# Side-chain changes in a minibinder against a spider CD80-like protein

The target was a CD80-like immunoglobulin C2-set domain-containing protein from Araneidae: MTVFVPAQTMDVKFDTTPNKLNVSCEATGLFPRPKLKLYRLLLKERTPAIVKDASIAISNSRDTYNTSLYKTFEHDELSIPGTTGFECVVEIPGTNYQRRKRVAYYADVTNSEDHQASRNLNFILFVSTALCILHRNI

The starting design was a 71-residue minibinder: QPPEFVFDDGDGDEGDPVEILVASDATSRAARLRLARRYYRLARRLFARERAARPGRRTRYRVSFVPAPPQ

The two are predicted to dock like this:
């Protein structure tokens, strides 16, 4: 029999500044000593990639542990088109316990890129339609 | 702060929600709704593997907006 106390709370937050995205994870009230990890997910990658060099803190308050994780990304690291997701995972070693919180960040360039993407999409549709017509007549 | 838009995917008991943050200068609610739907669909695909591993759970996507980053 494995005795543990699951997370009382768990939260993942973003904090944005003009040049940076700060990702923080927090889990509270766990026992025994937990482990906190942050993974980055990209739409075309099948396996989440562990985020390295995050600042991790852990404290013992009364009979439980609180843990937090903090990582700063430059906005150019996050400007890959599509999706950037994060998954914060807290686990208690020696048990099967895991709790996950998932967040996604999108730096929308829609006012410029949506206008340009809309033009590019229309161009692609126009070219494709023309090719279909040509093939039909040939 | 409460999310501006909420989307549900699947039926059943609600699991932990997915938070979506959109950095955009879109000013109208209609424009922000179009963005929220777009990024909800992308986030749903991004996390599809975990959703499939836990059938019968309803996932709530909570969409919030912040100012766009400098270009």
């Amino acid at each position: 029999m494995t005795v543990f106390v699951p997370a009382q709370t768990m939260d993942v937050k973003f904090d944005t500044t003009p040049n940076k995205l700060n990702v923080s994870c927090e889990a509270t009230g766990l026992f025994p000593r937990p482990k906190l990890k942050l993974y980055r997910l990209l739409l075309k990658e099948r396996t989440p990639a562990i985020v390295k060099d995050a600042s991790i803190a852990i404290s013992n308050s009364r009979d439980t542990y609180n843990t937090s994780l903090y990582k700063t990304f430059e906005h150019d690291e996050l400007s890959i088109p599509g999706t950037t997701g994060f998954e914060c995972v807290v686990e208690i070693p020696g048990t099967n316990y895991q709790r996950r919180k998932r967040v996604a960040y999108y730096a929308d360039v829609t006012n410029s890129e949506d206008h340009q993407a809309s033009r590019n999409l229309n161009f692609i549709l126009f070219v494709s339609t023309a090719l279909c017509i040509l093939h039909r007549n040939i | 702060q409460p999310p501006e838009f909420v989307f549900d995917d699947g039926d059943g008991d609600e699991g932990d929600p997915v938070e979506i943050l959109v950095a955009s200068d879109a000013t109208s609610r209609a424009a922000r709704l179009r963005l929220a739907r777009r990024y909800y669909r992308l986030a749903r695909r991004l996390f599809a593997r975990e959703r499939a591993a836990r059938p019968g759970r309803r996932t709530r996507y909570r969409v919030s907006f912040v100012p766009a980053p400098p270009q």

Every structure and binding outcome described here was computed rather than measured.

The site centred on the target strand running from Arg100 to Ala107. The binder's second strand paired with it through backbone hydrogen bonds from Glu19, Leu21 and Ala23. Alongside, the binder's first helix covered target Leu41, Leu42, Leu43 and Tyr106, while binder Asp16 and Glu50 met a basic patch formed by target Arg99, Lys101 and Arg102.

## D25N

Binder Asp25, in a loop, only grazed target Asn111. In silico, the mutant's predicted affinity was on par with the start, and the change was dropped. Asn25 found no lasting partner, and binder Asp16 lost some contact with the basic patch at no apparent cost.

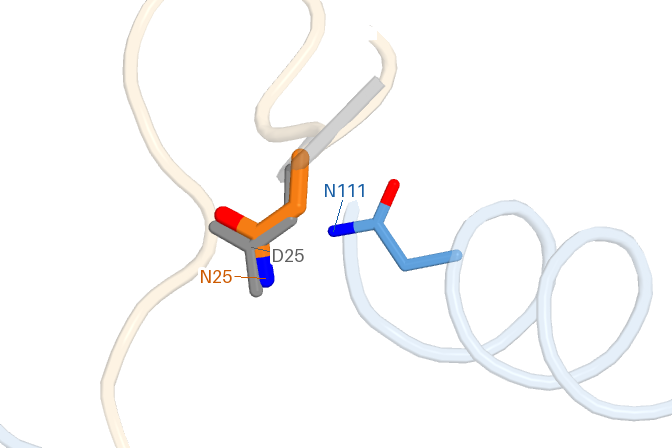
D25N near target Asn111, with the old side chain gray, the new one orange and target residues blue. Here and below, any dashes link polar atoms that lie close in one sampled model; the text counts only contacts that most of the models share.

## S64R

Ser64, on the binder's third strand, had no regular contact with the target. The prediction marked S64R as probably neutral, so the starting design stayed. Arg64 did not engage the target either, which may explain the indifference, although binder Arg49 lost its hydrogen bond to the backbone of target Arg46.

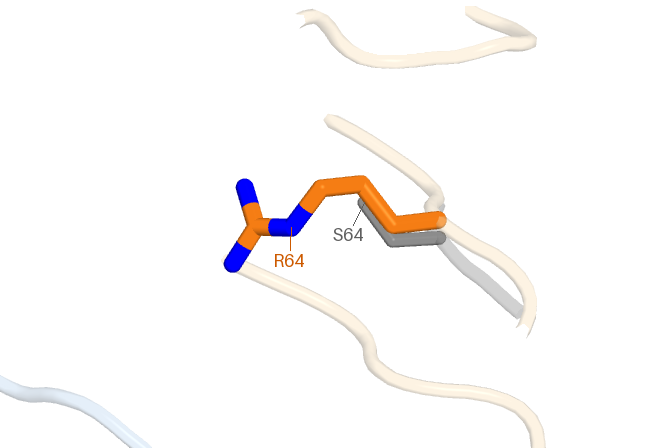
S64R, with no target residue near enough to draw.

## D16Q, F47L and P69A

Binder Asp16 formed salt bridges with target Arg99 and Lys101, helical Phe47 lay against target Leu41 and Arg102, and loop residue Pro69 touched target His75. Here the changes lowered predicted binding sharply and were discarded. The mutant could not be placed reliably, so no contacts were available to apportion the blame.

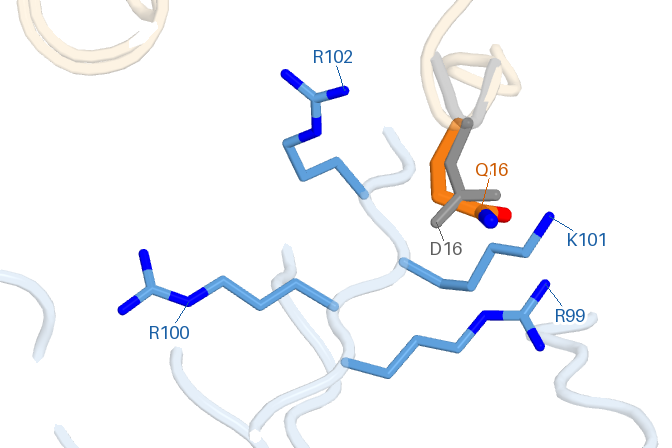
D16Q laid onto the earlier design's pose, beside target Arg99, Arg100, Lys101 and Arg102.

## L46E and F47Y

On the binder helix, Leu46 nestled among target Leu41, Leu42 and Leu43, next to Phe47 on target Leu41 and Arg102. Computed affinity declined, and neither change was kept. The binder shifted: Glu46 hydrogen-bonded to target Tyr106, Tyr47 retained only Arg102, and Asp16 lost its salt bridges. The leucine patch probably offered little compensation for stripping water from polar groups.

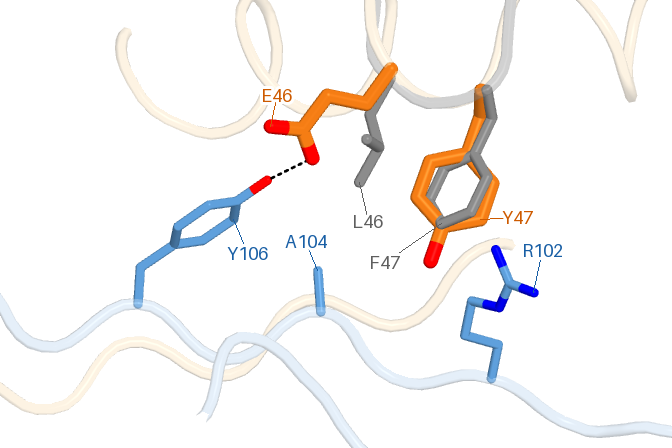
L46E and F47Y near target Arg102, Ala104 and Tyr106, with the old binder laid onto the new pose.

## Y40R

Tyr40, also on the binder helix, had no persistent target partner. The model rated this mutant a probably better binder, and it became the best design so far. Arg40 made no lasting contact either, but binder Leu46 gained target Gly85, and Phe47 gained target Val103. The benefit may have been indirect, through a better-seated helix.

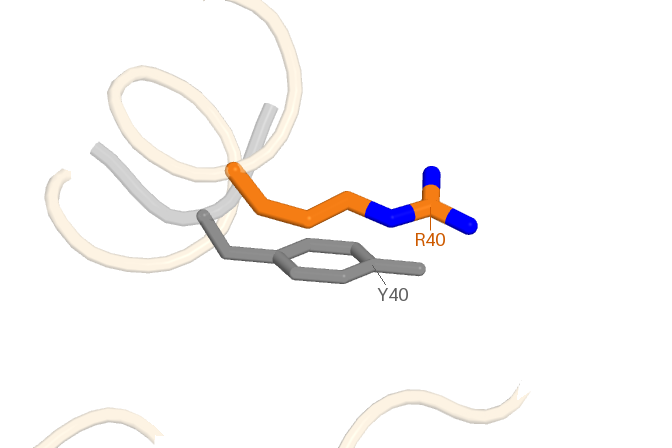
Y40R, with no target residue within drawing distance.

## D25N with Arg40 present

Binder Asp25 now had no stable contact with the target. Here D25N lowered predicted binding and was set aside. Asn25 remained unengaged, but the pose moved and binder Ala23 lost its packing against target Ala107. The local contacts did not explain that movement.

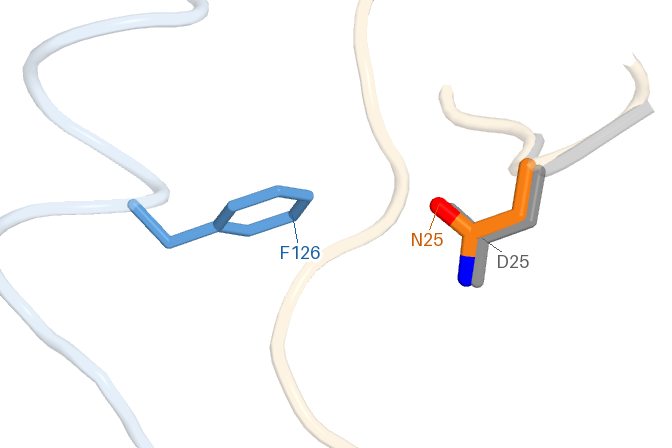
D25N near target Phe126, with the old binder laid onto the new pose.

## E50Q

Glu50 on the binder helix formed a salt bridge with target Arg102 but sat near the like-charged Glu87. Modelled affinity fell relative to the best design so far, so glutamate stayed. Gln50 hydrogen-bonded to target Glu87 and touched Leu41, while binder Asp16 lost its bonds to target Lys101 and Arg102. Relieving the repulsion apparently did not repay the looser hold on the basic patch.

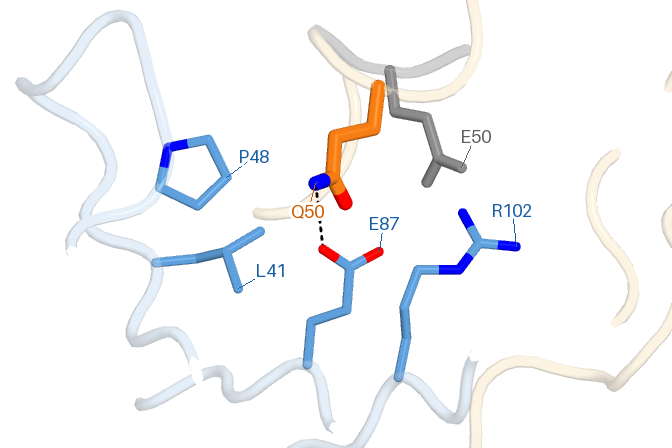
E50Q among target Leu41, Pro48, Glu87 and Arg102, with the old binder laid onto the new pose.

## L21Y, F47D and Q71T

Binder Leu21 rested against target Phe14 and Tyr105, Phe47 covered target Leu41, Arg102 and Val103, and terminal Gln71 brushed target Asn111. The prediction pointed to a far worse binder, which was rejected. No trustworthy pose emerged. Placing aspartate on a largely nonpolar surface was a plausible cause, though it was not tested alone.

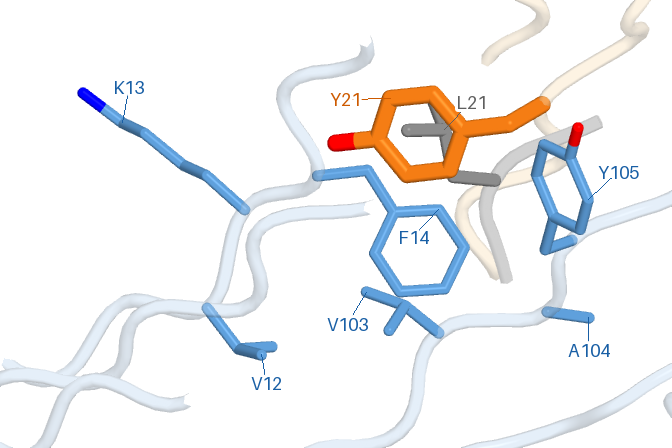
L21Y with nearby target residues, including Phe14, Val103 and Tyr105.

## D16E and L46I

Binder Asp16 paired with target Arg99 and Lys101, while Leu46 touched the target's leucine patch, Thr83 and Gly85. Here the pair reduced computed binding and was dropped. Glu16 kept the salt bridges but stopped packing against Lys101. Ile46 lost target Leu42 and Gly85, the latter passing to binder Phe47. Since charge and hydrophobicity were preserved, shape probably mattered.

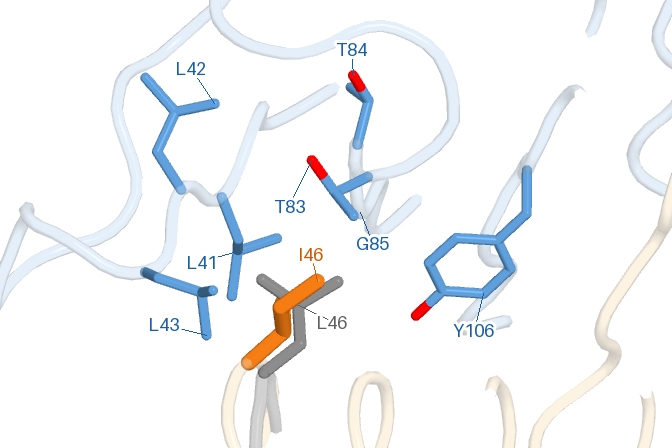
L46I with surrounding target residues, including Leu41, Leu42, Leu43, Thr83 and Gly85.

## L21E, R45A and E50M

Binder Leu21 lay on target Phe14 and Tyr105, helical Arg45 skimmed target Leu43, and Glu50 paired with target Arg102. Predicted affinity declined, and the changes were not retained. Glu21 preserved the strand's contacts, but a charge probably suited those aromatic neighbours poorly. Ala45 had no partner, Met50 left Arg102 for target Tyr39, Leu41, Pro48 and Glu87, and binder Asp16 again lost bonds to the basic patch.

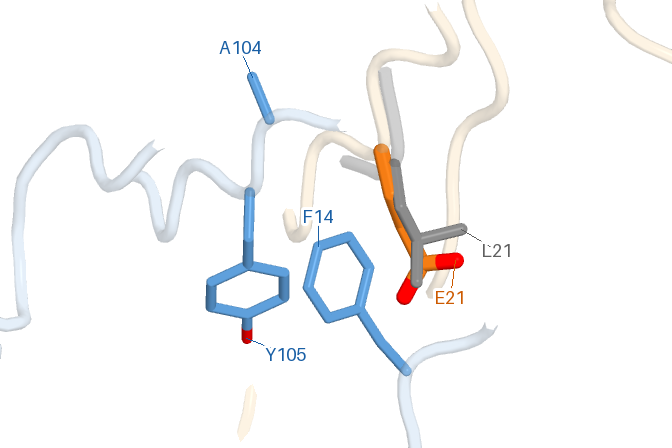
L21E beside target Phe14, Ala104 and Tyr105.

## V18F and A23G

On the binder's pairing strand, Val18 touched target Arg102, and Ala23 touched target Tyr105 and Ala107. The mutant was modelled as a much poorer binder and discarded. Phe18 still met Arg102, but nearby binder Asp16 lost much of its grip. Gly23 kept its backbone hydrogen bonds without the packing. Crowding by the ring or glycine's flexibility could each have contributed.

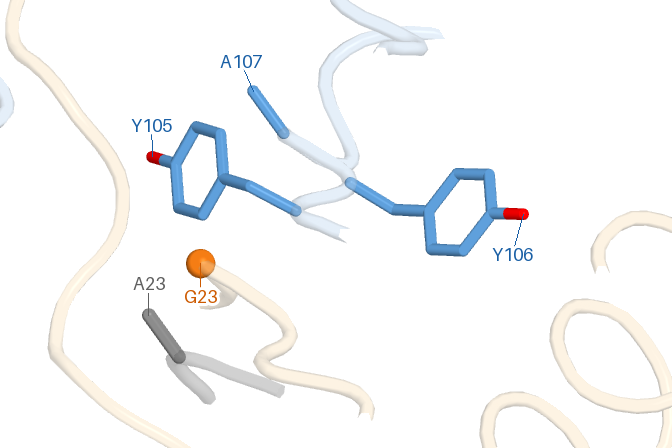
A23G opposite target Tyr105, Tyr106 and Ala107.

## Y39A and E50P

On the binder helix, Tyr39 leaned on target Tyr106, and Glu50 sat between target Arg102 and Glu87. Here the changes raised predicted binding, and both were carried forward. Ala39 still touched Tyr106, whereas Pro50 had no lasting contact. Binder Val22 and Arg38 gained contacts with Tyr106 as Ile20 and Ala43 lost theirs, and Leu35 reached target Asp108. The smaller residue at 39 may have allowed repacking around Tyr106, but neither change was isolated.

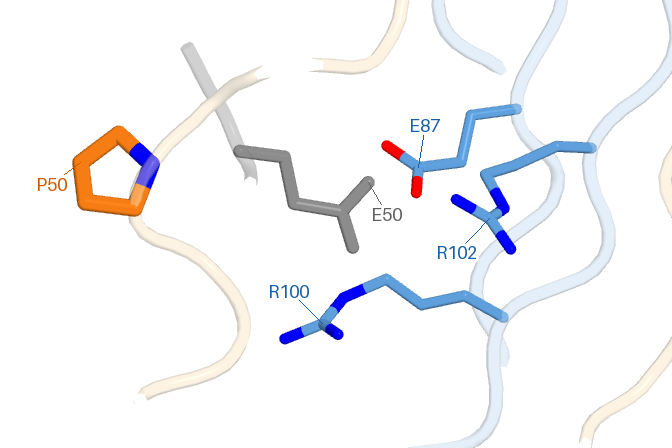
E50P near target Glu87, Arg100 and Arg102.

## D25N, R49A and P50E

Binder Asp25 and Pro50 were unengaged, and helical Arg49 only brushed target Leu41 and Pro48. In silico, predicted affinity improved, making this the best design so far. Asn25 and Ala49 had no regular partners. Restored Glu50 packed against target Arg102, binder Asp16 regained its backbone hydrogen bond to that residue, and Pro69 met target His75. Removing a helical proline may have helped, although the credit could not be divided.

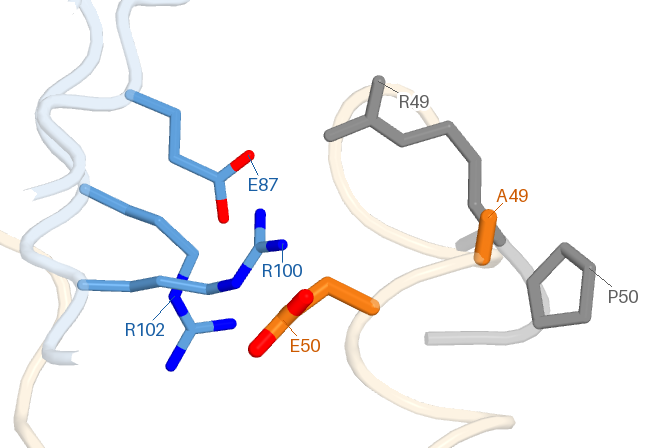
P50E and R49A with target Glu87, Arg100 and Arg102, the old binder laid onto the new pose.

## L35I, R45Q and F47L

Along the binder helix, Leu35 touched target Asp108, Arg45 touched target Leu43, and Phe47 spanned target Leu41, Gly85, Arg102 and Val103. The calculation indicated far weaker binding, and the mutant was rejected. In a shifted pose, all three new residues made glancing contact at most, and binder Glu19 lost its backbone pairing with Arg102. Poorer helix packing may have unsettled the strand too.

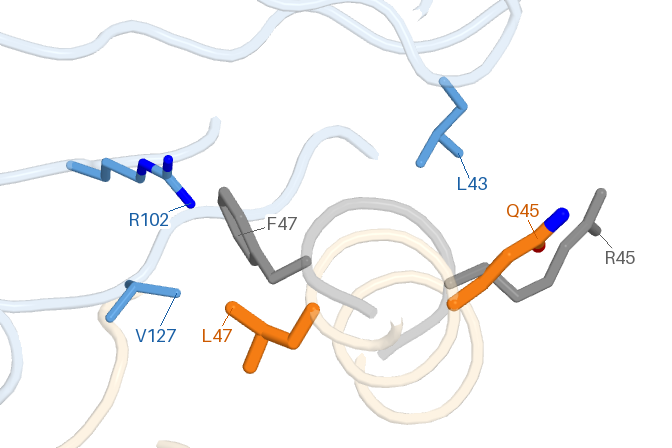
F47L and R45Q with target Leu43, Arg102 and Val127, the old binder laid onto the new pose.

## A23M, S24G and L42K

Binder Ala23 lay against target Tyr105, Ser24 hydrogen-bonded to target Asp108, and the binder's helical Leu42 touched target Thr83 and Tyr106. Here the changes weakened modelled binding and were dropped. Met23 added target Ala107 and Lys42 added target Leu43, but Gly24 lost the hydrogen bond. That loss, or a charge beside the leucine patch, may have outweighed the extra packing.

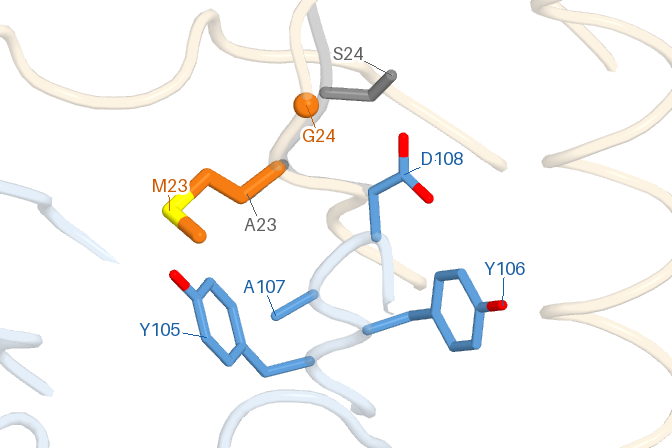
A23M and S24G along target Tyr105, Tyr106, Ala107 and Asp108.

## R38L, L42F and E50Y

On the binder helix, Arg38 hydrogen-bonded to target Tyr106, Leu42 met target Thr83 and Tyr106, and Glu50 lay on target Arg102. Computed affinity fell below the best design so far, which was retained. Leu38 scarcely reached Tyr106, Phe42 added target Leu43 while binder Leu46 lost Thr83, and Tyr50 turned to target Leu41 and Pro48. The new aromatic packing apparently did not replace what was lost.

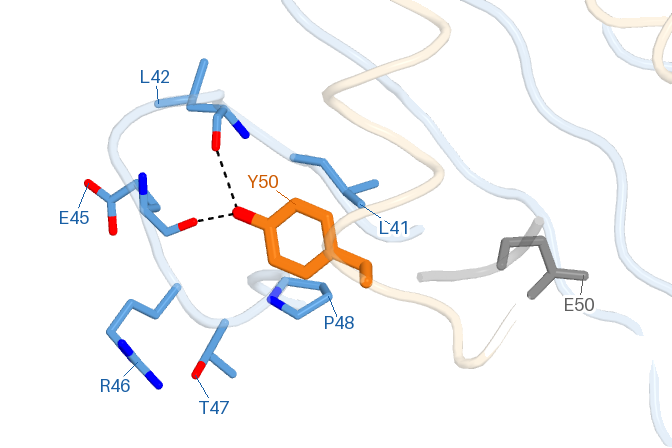
E50Y near target residues including Leu41 and Pro48, with the old binder laid onto the new pose.

## F47L

This change alone replaced the binder ring lying across target Leu41, Gly85, Arg102 and Val103. The mutant was predicted to bind far worse and was not kept. No dependable pose was found. Since leucine is also hydrophobic, the ring's size and flat shape were probably what the site required.

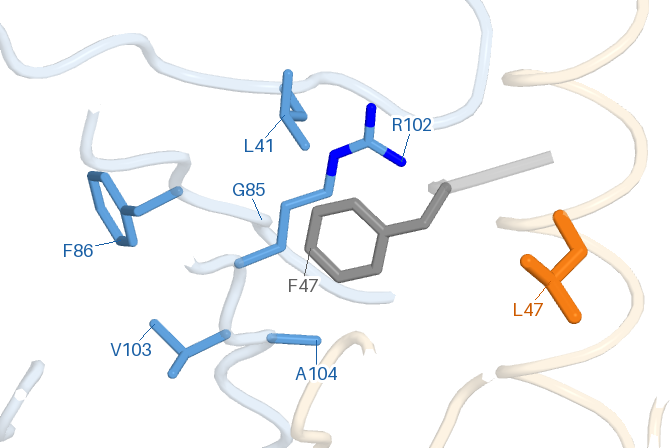
F47L with target Leu41, Gly85, Phe86, Arg102, Val103 and Ala104.

## The resulting design and what the target wants

The best design overall carried D25N, Y39A, Y40R and R49A. Its interface was confidently modelled, and it was predicted to bind far better than the start.

Its sequence was: QPPEFVFDDGDGDEGDPVEILVASNATSRAARLRLARRARRLARRLFAAERAARPGRRTRYRVSFVPAPPQ

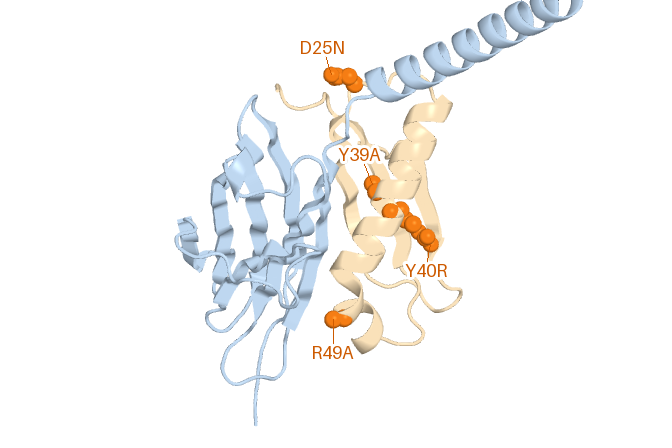
The final complex, with the target pale blue, the binder pale orange and side chains differing from the start as orange spheres.

The predictions favored a binder strand paired with target Arg102 through Asp108, backed by a helix over the leucine patch. The clearest side-chain preference was binder Phe47: every mutant replacing it fared worse. Combined changes suggested, less firmly, keeping leucine at binder positions 21, 42 and 46 for nonpolar packing, with compact Val18 and Ala23 on the strand.

Around that core, the favored binder had Asp16 and Glu50 facing the basic patch, Ser24 bonding to target Asp108, and Arg38 and a small Ala39 at target Tyr106. Glu50 beat glutamine but was not indispensable, since one improved mutant had proline there. Arg40 helped without a lasting contact of its own. The predictions generally disfavored charges at the nonpolar positions, glycine at binder positions 23 and 24, and trading the Phe47 ring for even a seemingly conservative leucine.